# Replacing residues in an antibody against a nucleotidyltransferase family protein

The target was a nucleotidyltransferase family protein from Bacteroidota: MDLKSIISQHHQAFINLCQKYQVEKIYAFGSSITSNFNPETSDIDIIVKIDIQNPADRGDALLSFWNKLEELFKRKVDLLTDDAIKNPYLKKNIDQTKKLIYDRRGEKVFN

The starting antibody Fv, numbered sequentially along its heavy (H:) and light (L:) chains, was: VH: EVKLLESGGGLVQPGGSQKLSCAASGFTFSDYWMSWVRQAPGKGLEWIGEIQSRSFTANYTPSLKDKFIISRDNAKNTLYLQMSKVRSEDTALYYCARSNSNAMDYWGQGTTLTVSS VL: DIVMTQAAFSNPVTLGTSASISCRSSKSFNPLLAFNGLYWYLQKPGQSPQLLIYQLSNRASGVPDRFSSSGSGTDFTLRISRVEAEDVGVYYCAQRDKPLVTFGGGTKLEIK

Structure prediction before any mutation:
Amino acid sequence: MDLKSIISQHHQAFINLCQKYQVEKIYAFGSSITSNFNPETSDIDIIVKIDIQNPADRGDALLSFWNKLEELFKRKVDLLTDDAIKNPYLKKNIDQTKKLIYDRRGEKVFN
Amino acid sequence: EVKLLESGGGLVQPGGSQKLSCAASGFTFSDYWMSWVRQAPGKGLEWIGEIQSRSFTANYTPSLKDKFIISRDNAKNTLYLQMSKVRSEDTALYYCARSNSNAMDYWGQGTTLTVSS
Amino acid sequence: DIVMTQAAFSNPVTLGTSASISCRSSKSFNPLLAFNGLYWYLQKPGQSPQLLIYQLSNRASGVPDRFSSSGSGTDFTLRISRVEAEDVGVYYCAQRDKPLVTFGGGTKLEIK
Repeated sequence: MDLKSIISQHHQAFINLCQKYQVEKIYAFGSSITSNFNPETSDIDIIVKIDIQNPADRGDALLSFWNKLEELFKRKVDLLTDDAIKNPYLKKNIDQTKKLIYDRRGEKVFN
Repeated sequence: EVKLLESGGGLVQPGGSQKLSCAASGFTFSDYWMSWVRQAPGKGLEWIGEIQSRSFTANYTPSLKDKFIISRDNAKNTLYLQMSKVRSEDTALYYCARSNSNAMDYWGQGTTLTVSS
Repeated sequence: DIVMTQAAFSNPVTLGTSASISCRSSKSFNPLLAFNGLYWYLQKPGQSPQLLIYQLSNRASGVPDRFSSSGSGTDFTLRISRVEAEDVGVYYCAQRDKPLVTFGGGTKLEIK
């Protein structure tokens, strides 16, 4: 069972949270996209983009969304944003290996 | 020019109450989370808590959450700290700080609360 | 709760040389997280604290590039190349562990 399976078990609730907090895209990265992922115990590593222009409102939404995801998945979520990654080599590596798991346009979890 | 000015300190008796204020100017106050941090004489920094910019959700260091209430008035550009049942260990310099929801990027000069024995 | 541990004093350094300040957390964490990241603050003598580093390695506005931070797991280091007299003060590491912010005890940088 992988991260996709965990999200599928809570599909409608996950979509509702993403819509409520104006989430544009979510990517999985790190151990969440490797064969070492344990669906019962592994932390969930995600990068979230929220479509809110005002920085304080975006921060409020991000924190609330993060709390609700941990409640939904009953485990620790390590949450990053695009602007948190300033090192260009690290950013390139993450961009090349990350996996899209939510896109608002399609309202779907990526296979 | 970003400016944060704390006030309302002074001498307070044990068991008493006190309300500290932080007047903000030079930035859009309602766009920032705000924090309180204190520093006892000769000691390090202790985070008291924070309040979100518009939801007014406040979070506290657990040992302080029943003693302190953080609030804000965005119309007056003012942050508040209401303290109750103060004790000698609450004697400290109290700073307000603005936060960009990530880090505390600007700090005031602080106001001193002294709890007499 | 996460405890952040720092030595109270650095080894004294000569002006123009490098200094390192260590910070150790009681639990491993990802120092890049916005709500669970690692931060450094400086309090110069008689002054309010100021932000130096946020999210492990990002320098705050106006902070010279001779300040850098690195680390992973439980061990983190602030490095100051070419120490200047104005760098004296107490350096605090901090960790945000949603929602808490926890400061280390502070390390006083001493100049020979």

Every structure here, and every verdict on whether binding rose, fell or held steady, came from computation rather than measurement.

## Step 1: L:L33W

Tryptophan replaced L:Leu33, which lay in CDR-L1 against the target's Asp78 and Leu80. Predicted affinity decreased, so the starting antibody remained the template, the best design so far. The variant could not be placed reliably on the target; the indole may have been too bulky for this spot.

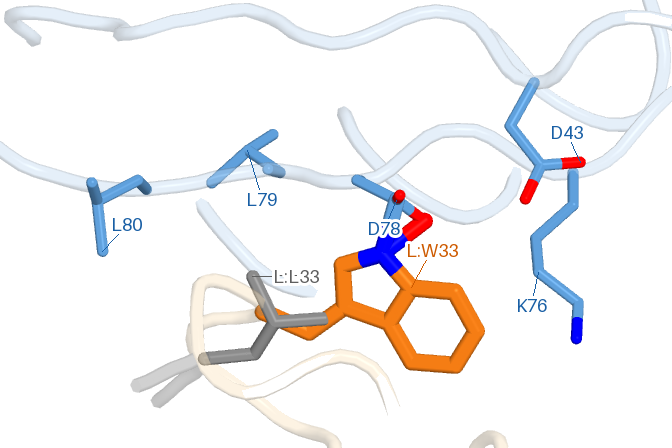
L:L33W near Asp78, Leu79 and Leu80, with the old side chain in gray, the new one in orange and target residues in blue. Only one of the repeated predictions is pictured each time, with dashes for its possible hydrogen bonds; the text counts only contacts that most of the models share.

## Step 2: L:F35R

In the same loop, L:Phe35 rested against Leu62, Leu63 and Trp66 on a target helix. Arginine in its place scored below the template and was dropped. No dependable binding geometry emerged, but a charged group would probably be costly to bury among these hydrophobic side chains.

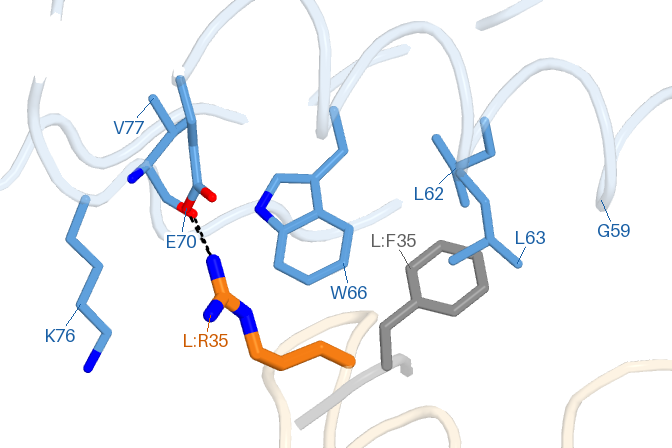
L:F35R beside target Leu62, Leu63 and Trp66.

## Step 3: H:R54V

Valine took the place of H:Arg54, a CDR-H2 residue that leaned on target Asp57 and formed a salt bridge with it. The result was a predicted loss, and arginine stayed. The new complex was too uncertain to read, though valine's inability to pair with a carboxylate offered a likely cause.

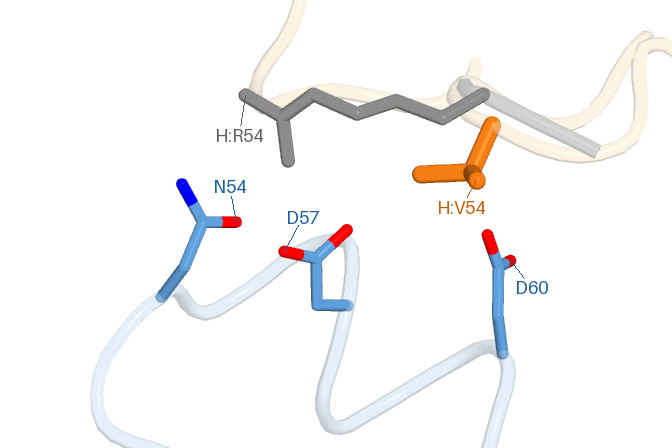
H:R54V with target Asn54, Asp57 and Asp60.

## Step 4: L:F35V

This replacement put valine where L:Phe35 had met target Leu62, Leu63 and Trp66. It scored below the template and was set aside. With no trustworthy model of its contacts, one plausible reading was that valine, although hydrophobic, was too short to cover the same surface.

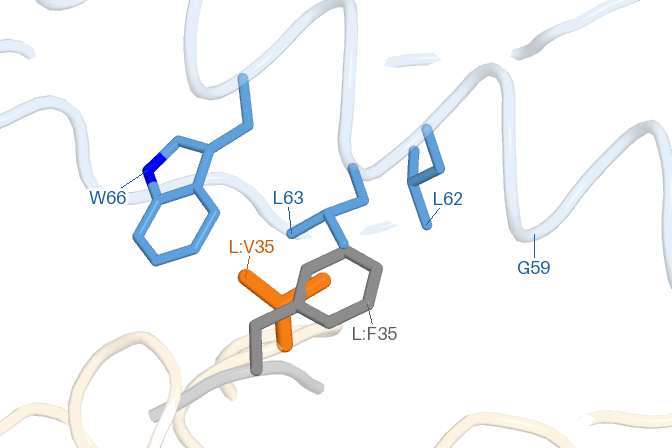
L:F35V beside target Gly59, Leu62, Leu63 and Trp66.

## Step 5: L:L32K

L:Leu32 in CDR-L1 only grazed target Leu80, Ala84 and Leu90. Changing it to lysine decreased predicted affinity, so leucine was retained. The variant's position on the target was unresolved, but a charge may have been unwelcome even at the edge of this nonpolar patch.

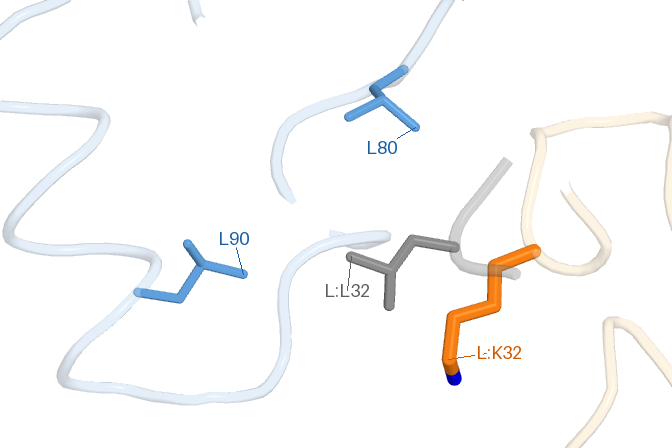
L:L32K near target Leu80 and Leu90.

## Step 6: H:S53H

Histidine replaced H:Ser53, which hydrogen-bonded to target Asp60 from CDR-H2. Predicted affinity was essentially unchanged, and the template kept serine.

The histidine lay against target Ala56 and Asp60 and hydrogen-bonded to Asp57 and Asp60. Elsewhere, L:Leu32 and L:Ala34 gained contacts, while H:Arg54 lost its packing against target Asp57 and L:Leu33 left target Leu80. The gains and losses may have canceled.

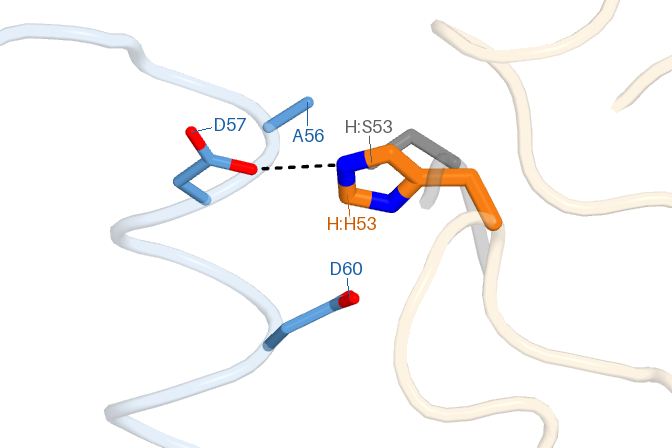
H:S53H with target Ala56, Asp57 and Asp60.

## Step 7: H:S55T

Further along CDR-H2, H:Ser55 brushed target Asp60 and was changed to threonine. The variant scored about level with the template and was not adopted. Threonine made the same glancing contact, suggesting that its extra methyl group found little to do.

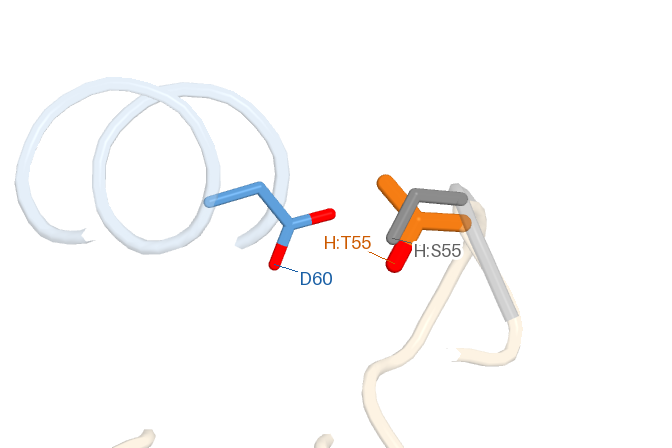
H:S55T next to target Asp60.

## Step 8: H:S53R

Arginine was tried in place of H:Ser53, the hydrogen-bond partner of target Asp60. Predicted affinity held roughly steady, leaving the template as it was.

Arginine formed salt bridges with target Asp57 and Asp60 and a hydrogen bond to the Ala56 backbone. Among other shifts, however, H:Asp31, H:Gln52 and H:Arg54 each lost a contact in this region. The new side chain may have competed with its neighbors for the same partners.

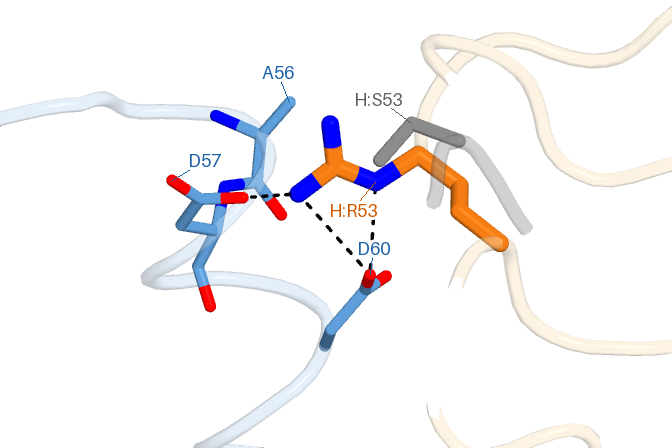
H:S53R with target Ala56, Asp57 and Asp60.

## Step 9: L:K98L

L:Lys98 in CDR-L3 stretched along target Leu63 and Trp66, hydrogen-bonded to Asn67 and formed a salt bridge with Glu70. Replacing it with leucine brought a predicted loss, so lysine stayed. No reliable complex was obtained. Leucine could perhaps mimic lysine's hydrocarbon stem, but it lacked the charged tip needed for both polar interactions.

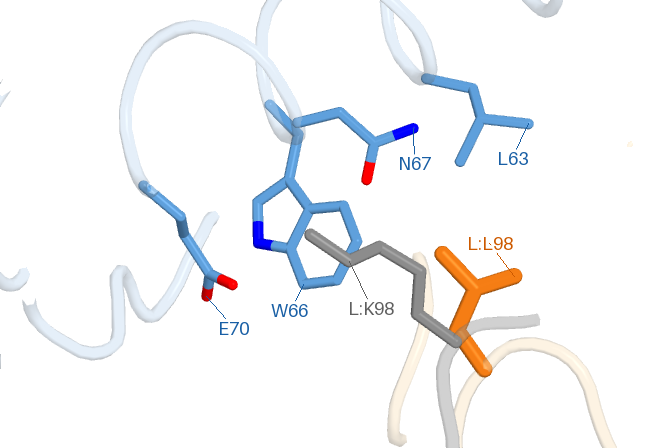
L:K98L among target Leu63, Trp66, Asn67 and Glu70.

## Step 10: H:Q52L

Leucine replaced H:Gln52, a CDR-H2 residue resting against target Asp60. Predicted affinity increased, and this variant became the template.

Leucine kept that contact and also reached target Leu63. The H:Ser55 backbone gained a hydrogen bond to target Asp60, and L:Leu32 met target Ile85 and Leu90, while H:Asp31, H:Trp33 and L:Leu33 each gave up a contact. The benefit probably came from bringing a nonpolar side chain to the helix's hydrophobic face.

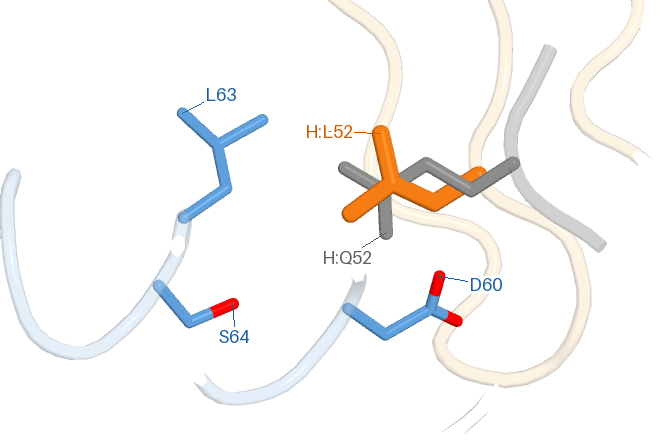
H:Q52L with target Asp60, Leu63 and Ser64.

## Step 11: L:A34P

In the new template, L:Ala34 of CDR-L1 touched target Trp66 and Leu79 and shared a backbone-to-backbone hydrogen bond with Leu79. Proline here produced a predicted gain and was carried forward.

The hydrogen bond disappeared, but proline retained both packing partners and added target Leu62, while L:Leu33 gained target Trp66. A close approach between the like charges of L:Lys27 and target Lys76 also went away. Better nonpolar packing, perhaps helped by a stiffer loop, seemed to outweigh the lost bond and some lost packing elsewhere.

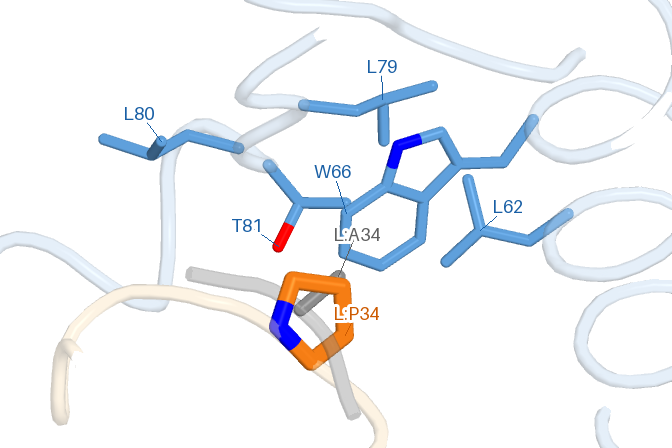
L:A34P beside target Leu62, Trp66 and Leu79.

## Step 12: L:L32F

L:Leu32, by now settled against target Leu80, was changed to phenylalanine. The variant scored below the template and was discarded. The ring contacted target Leu90 instead of Leu80. Together with the lysine result, this suggested that the site suited both leucine's shape and its nonpolar character.

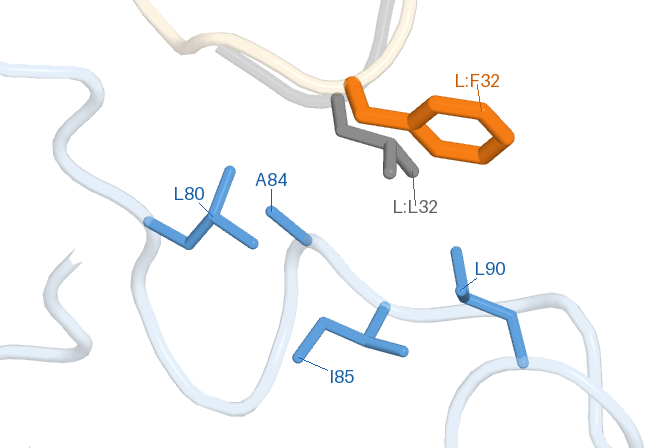
L:L32F near target Leu80, Ala84, Ile85 and Leu90.

## Step 13: H:S53D

Aspartate replaced H:Ser53, whose backbone and side chain both hydrogen-bonded to target Asp60 at this stage. Predicted affinity decreased, and serine remained.

The aspartate touched target Ala56 and bonded to the Asp57 backbone, but its negative charge sat close to those of Asp57 and Asp60. H:Trp33 lost its bond to target Asp60, and both it and H:Leu52 lost target Leu63. Charge repulsion probably disturbed the surrounding interface.

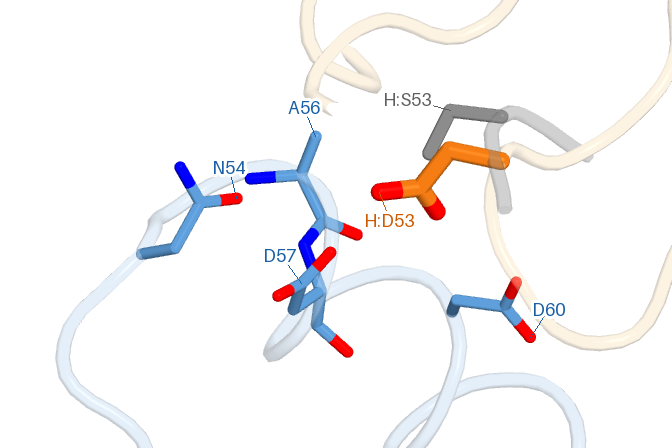
H:S53D with target Ala56, Asp57 and Asp60.

## Step 14: H:S101Q

H:Ser101 in CDR-H3 had no lasting contact with the target. With glutamine in its place, the design scored above the template and succeeded it.

Glutamine hydrogen-bonded to the backbone of target Pro55, and L:Phe35 added a contact with target Gly59. The longer side chain likely bridged a gap that serine could not. The gain came even though H:Arg54 lost a bond to target Asn54 and L:Lys27 again approached target Lys76.

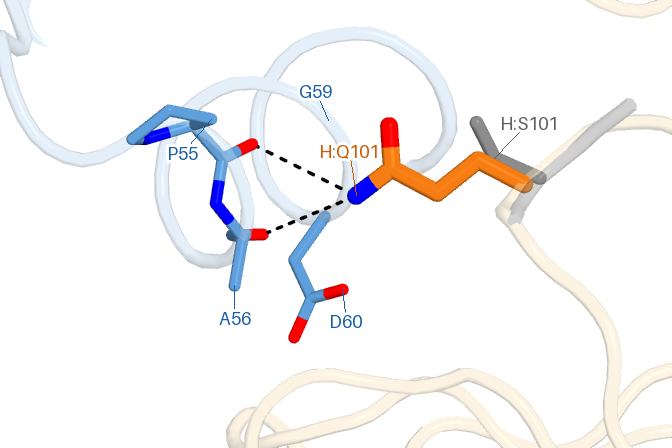
H:S101Q near target Pro55, Ala56 and Gly59.

## Step 15: H:S53E

Glutamate went in for H:Ser53, which now held target Asp60 through its backbone. The predicted loss was large, and the replacement was rejected.

Like aspartate, glutamate touched target Ala56, bonded to the Asp57 backbone and brought its charge near the Asp57 carboxylate. The backbone bond to target Asp60 vanished, as did the packing of H:Ser55 against it. Since histidine and arginine had been tolerated on an earlier template, negative charge was a likelier culprit than size.

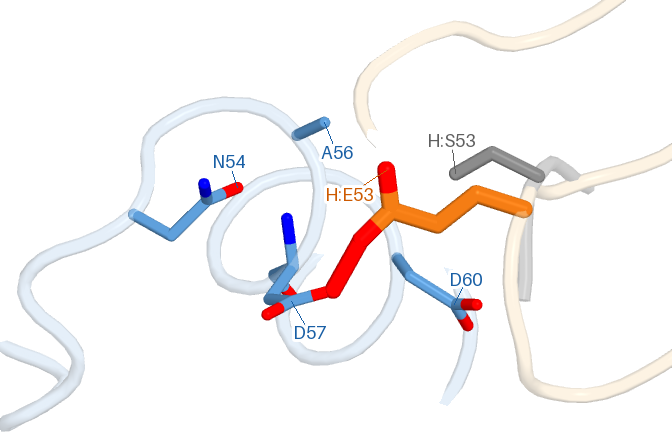
H:S53E with target Ala56, Asp57 and Asp60.

## Step 16: L:F35M

Methionine replaced L:Phe35, whose ring spanned target Gly59, Leu62, Leu63 and Trp66. Predicted affinity decreased sharply, so phenylalanine stayed.

Of those partners, methionine kept only Trp66, and its CDR-L1 neighbors rearranged their contacts. Read alongside arginine and valine, it suggested that this surface called for a broad, flat ring, which even a long hydrophobic chain could not imitate.

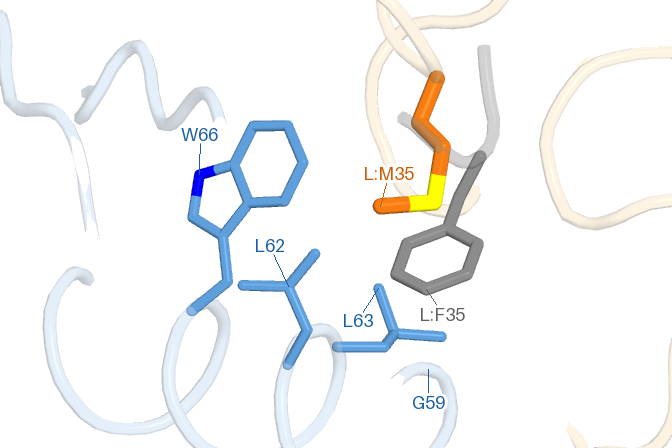
L:F35M beside target Gly59, Leu62, Leu63 and Trp66.

## Step 17: L:P99A

L:Pro99 in CDR-L3, which made no persistent target contact, became alanine. This gave a predicted gain and entered the template.

Alanine did not engage the target either, although H:Arg54 regained its hydrogen bond to target Asn54. The local contacts did not explain the result; removing proline may have let the loop around L:Lys98 relax.

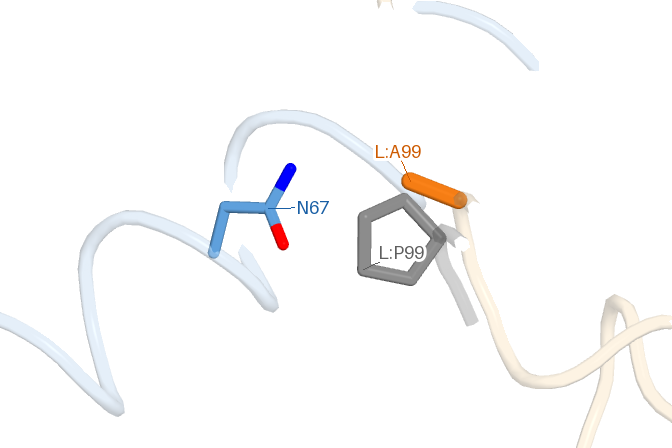
L:P99A with target Asn67.

## Step 18: L:D97Y

Tyrosine replaced L:Asp97, another CDR-L3 residue without a consistent target partner. Predicted affinity stayed about the same, and aspartate was retained. Tyrosine only skimmed target Trp66, Glu70 and Lys76, while L:Lys98 lost target Leu63, so the added bulk apparently offered no net benefit.

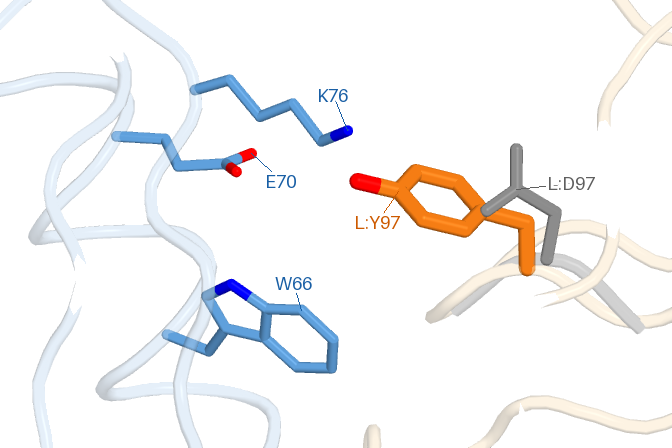
L:D97Y near target Trp66, Glu70 and Lys76.

## The design with H:Q52L, H:S101Q, L:A34P and L:P99A

The best design carried these four replacements, and its predicted affinity was far above that of the starting antibody: VH: EVKLLESGGGLVQPGGSQKLSCAASGFTFSDYWMSWVRQAPGKGLEWIGEILSRSFTANYTPSLKDKFIISRDNAKNTLYLQMSKVRSEDTALYYCARSNQNAMDYWGQGTTLTVSS VL: DIVMTQAAFSNPVTLGTSASISCRSSKSFNPLLPFNGLYWYLQKPGQSPQLLIYQLSNRASGVPDRFSSSGSGTDFTLRISRVEAEDVGVYYCAQRDKALVTFGGGTKLEIK

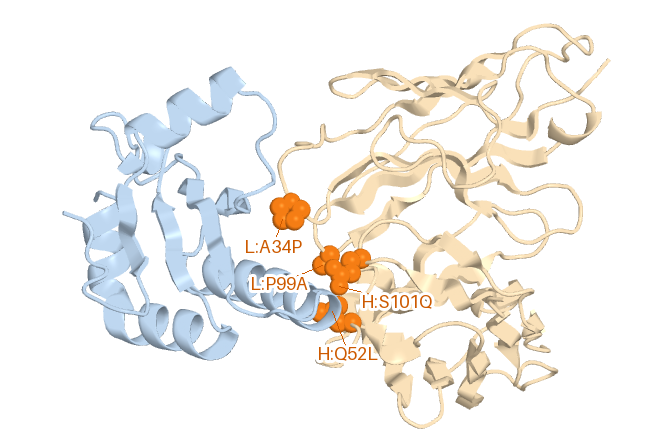
The whole final complex, with the target in pale blue, the antibody in pale orange and side chains that differ from the start as orange spheres.

## What the predictions favored

The confidently modeled final interface had a hydrophobic region and an acidic one. Around target Leu62, Leu63 and Trp66, the predictions favored the aromatic ring of L:Phe35, supported by compact L:Pro34 and nonpolar H:Leu52. Leucine beat the alternatives tried at L:32 and L:33. L:Lys98 suited the border, with its stem on the hydrophobic surface and its charged tip at target Asn67 and Glu70.

Around target Asp57 and Asp60, they favored the positive charge of H:Arg54 and hydrogen bonds from H:Trp33, H:Ser53 and H:Ser55. Glutamine at H:101 and alanine at L:99 also helped, although neither was among the steady contacts of the final model.

Extra contacts alone were no guarantee of a predicted gain, as histidine and arginine at H:53 showed. The predictions argued against acidic residues at H:53, bulky aromatics at L:32 or L:33, lysine at L:32, and giving up either the ring at L:35 or the positive charges at H:54 and L:98.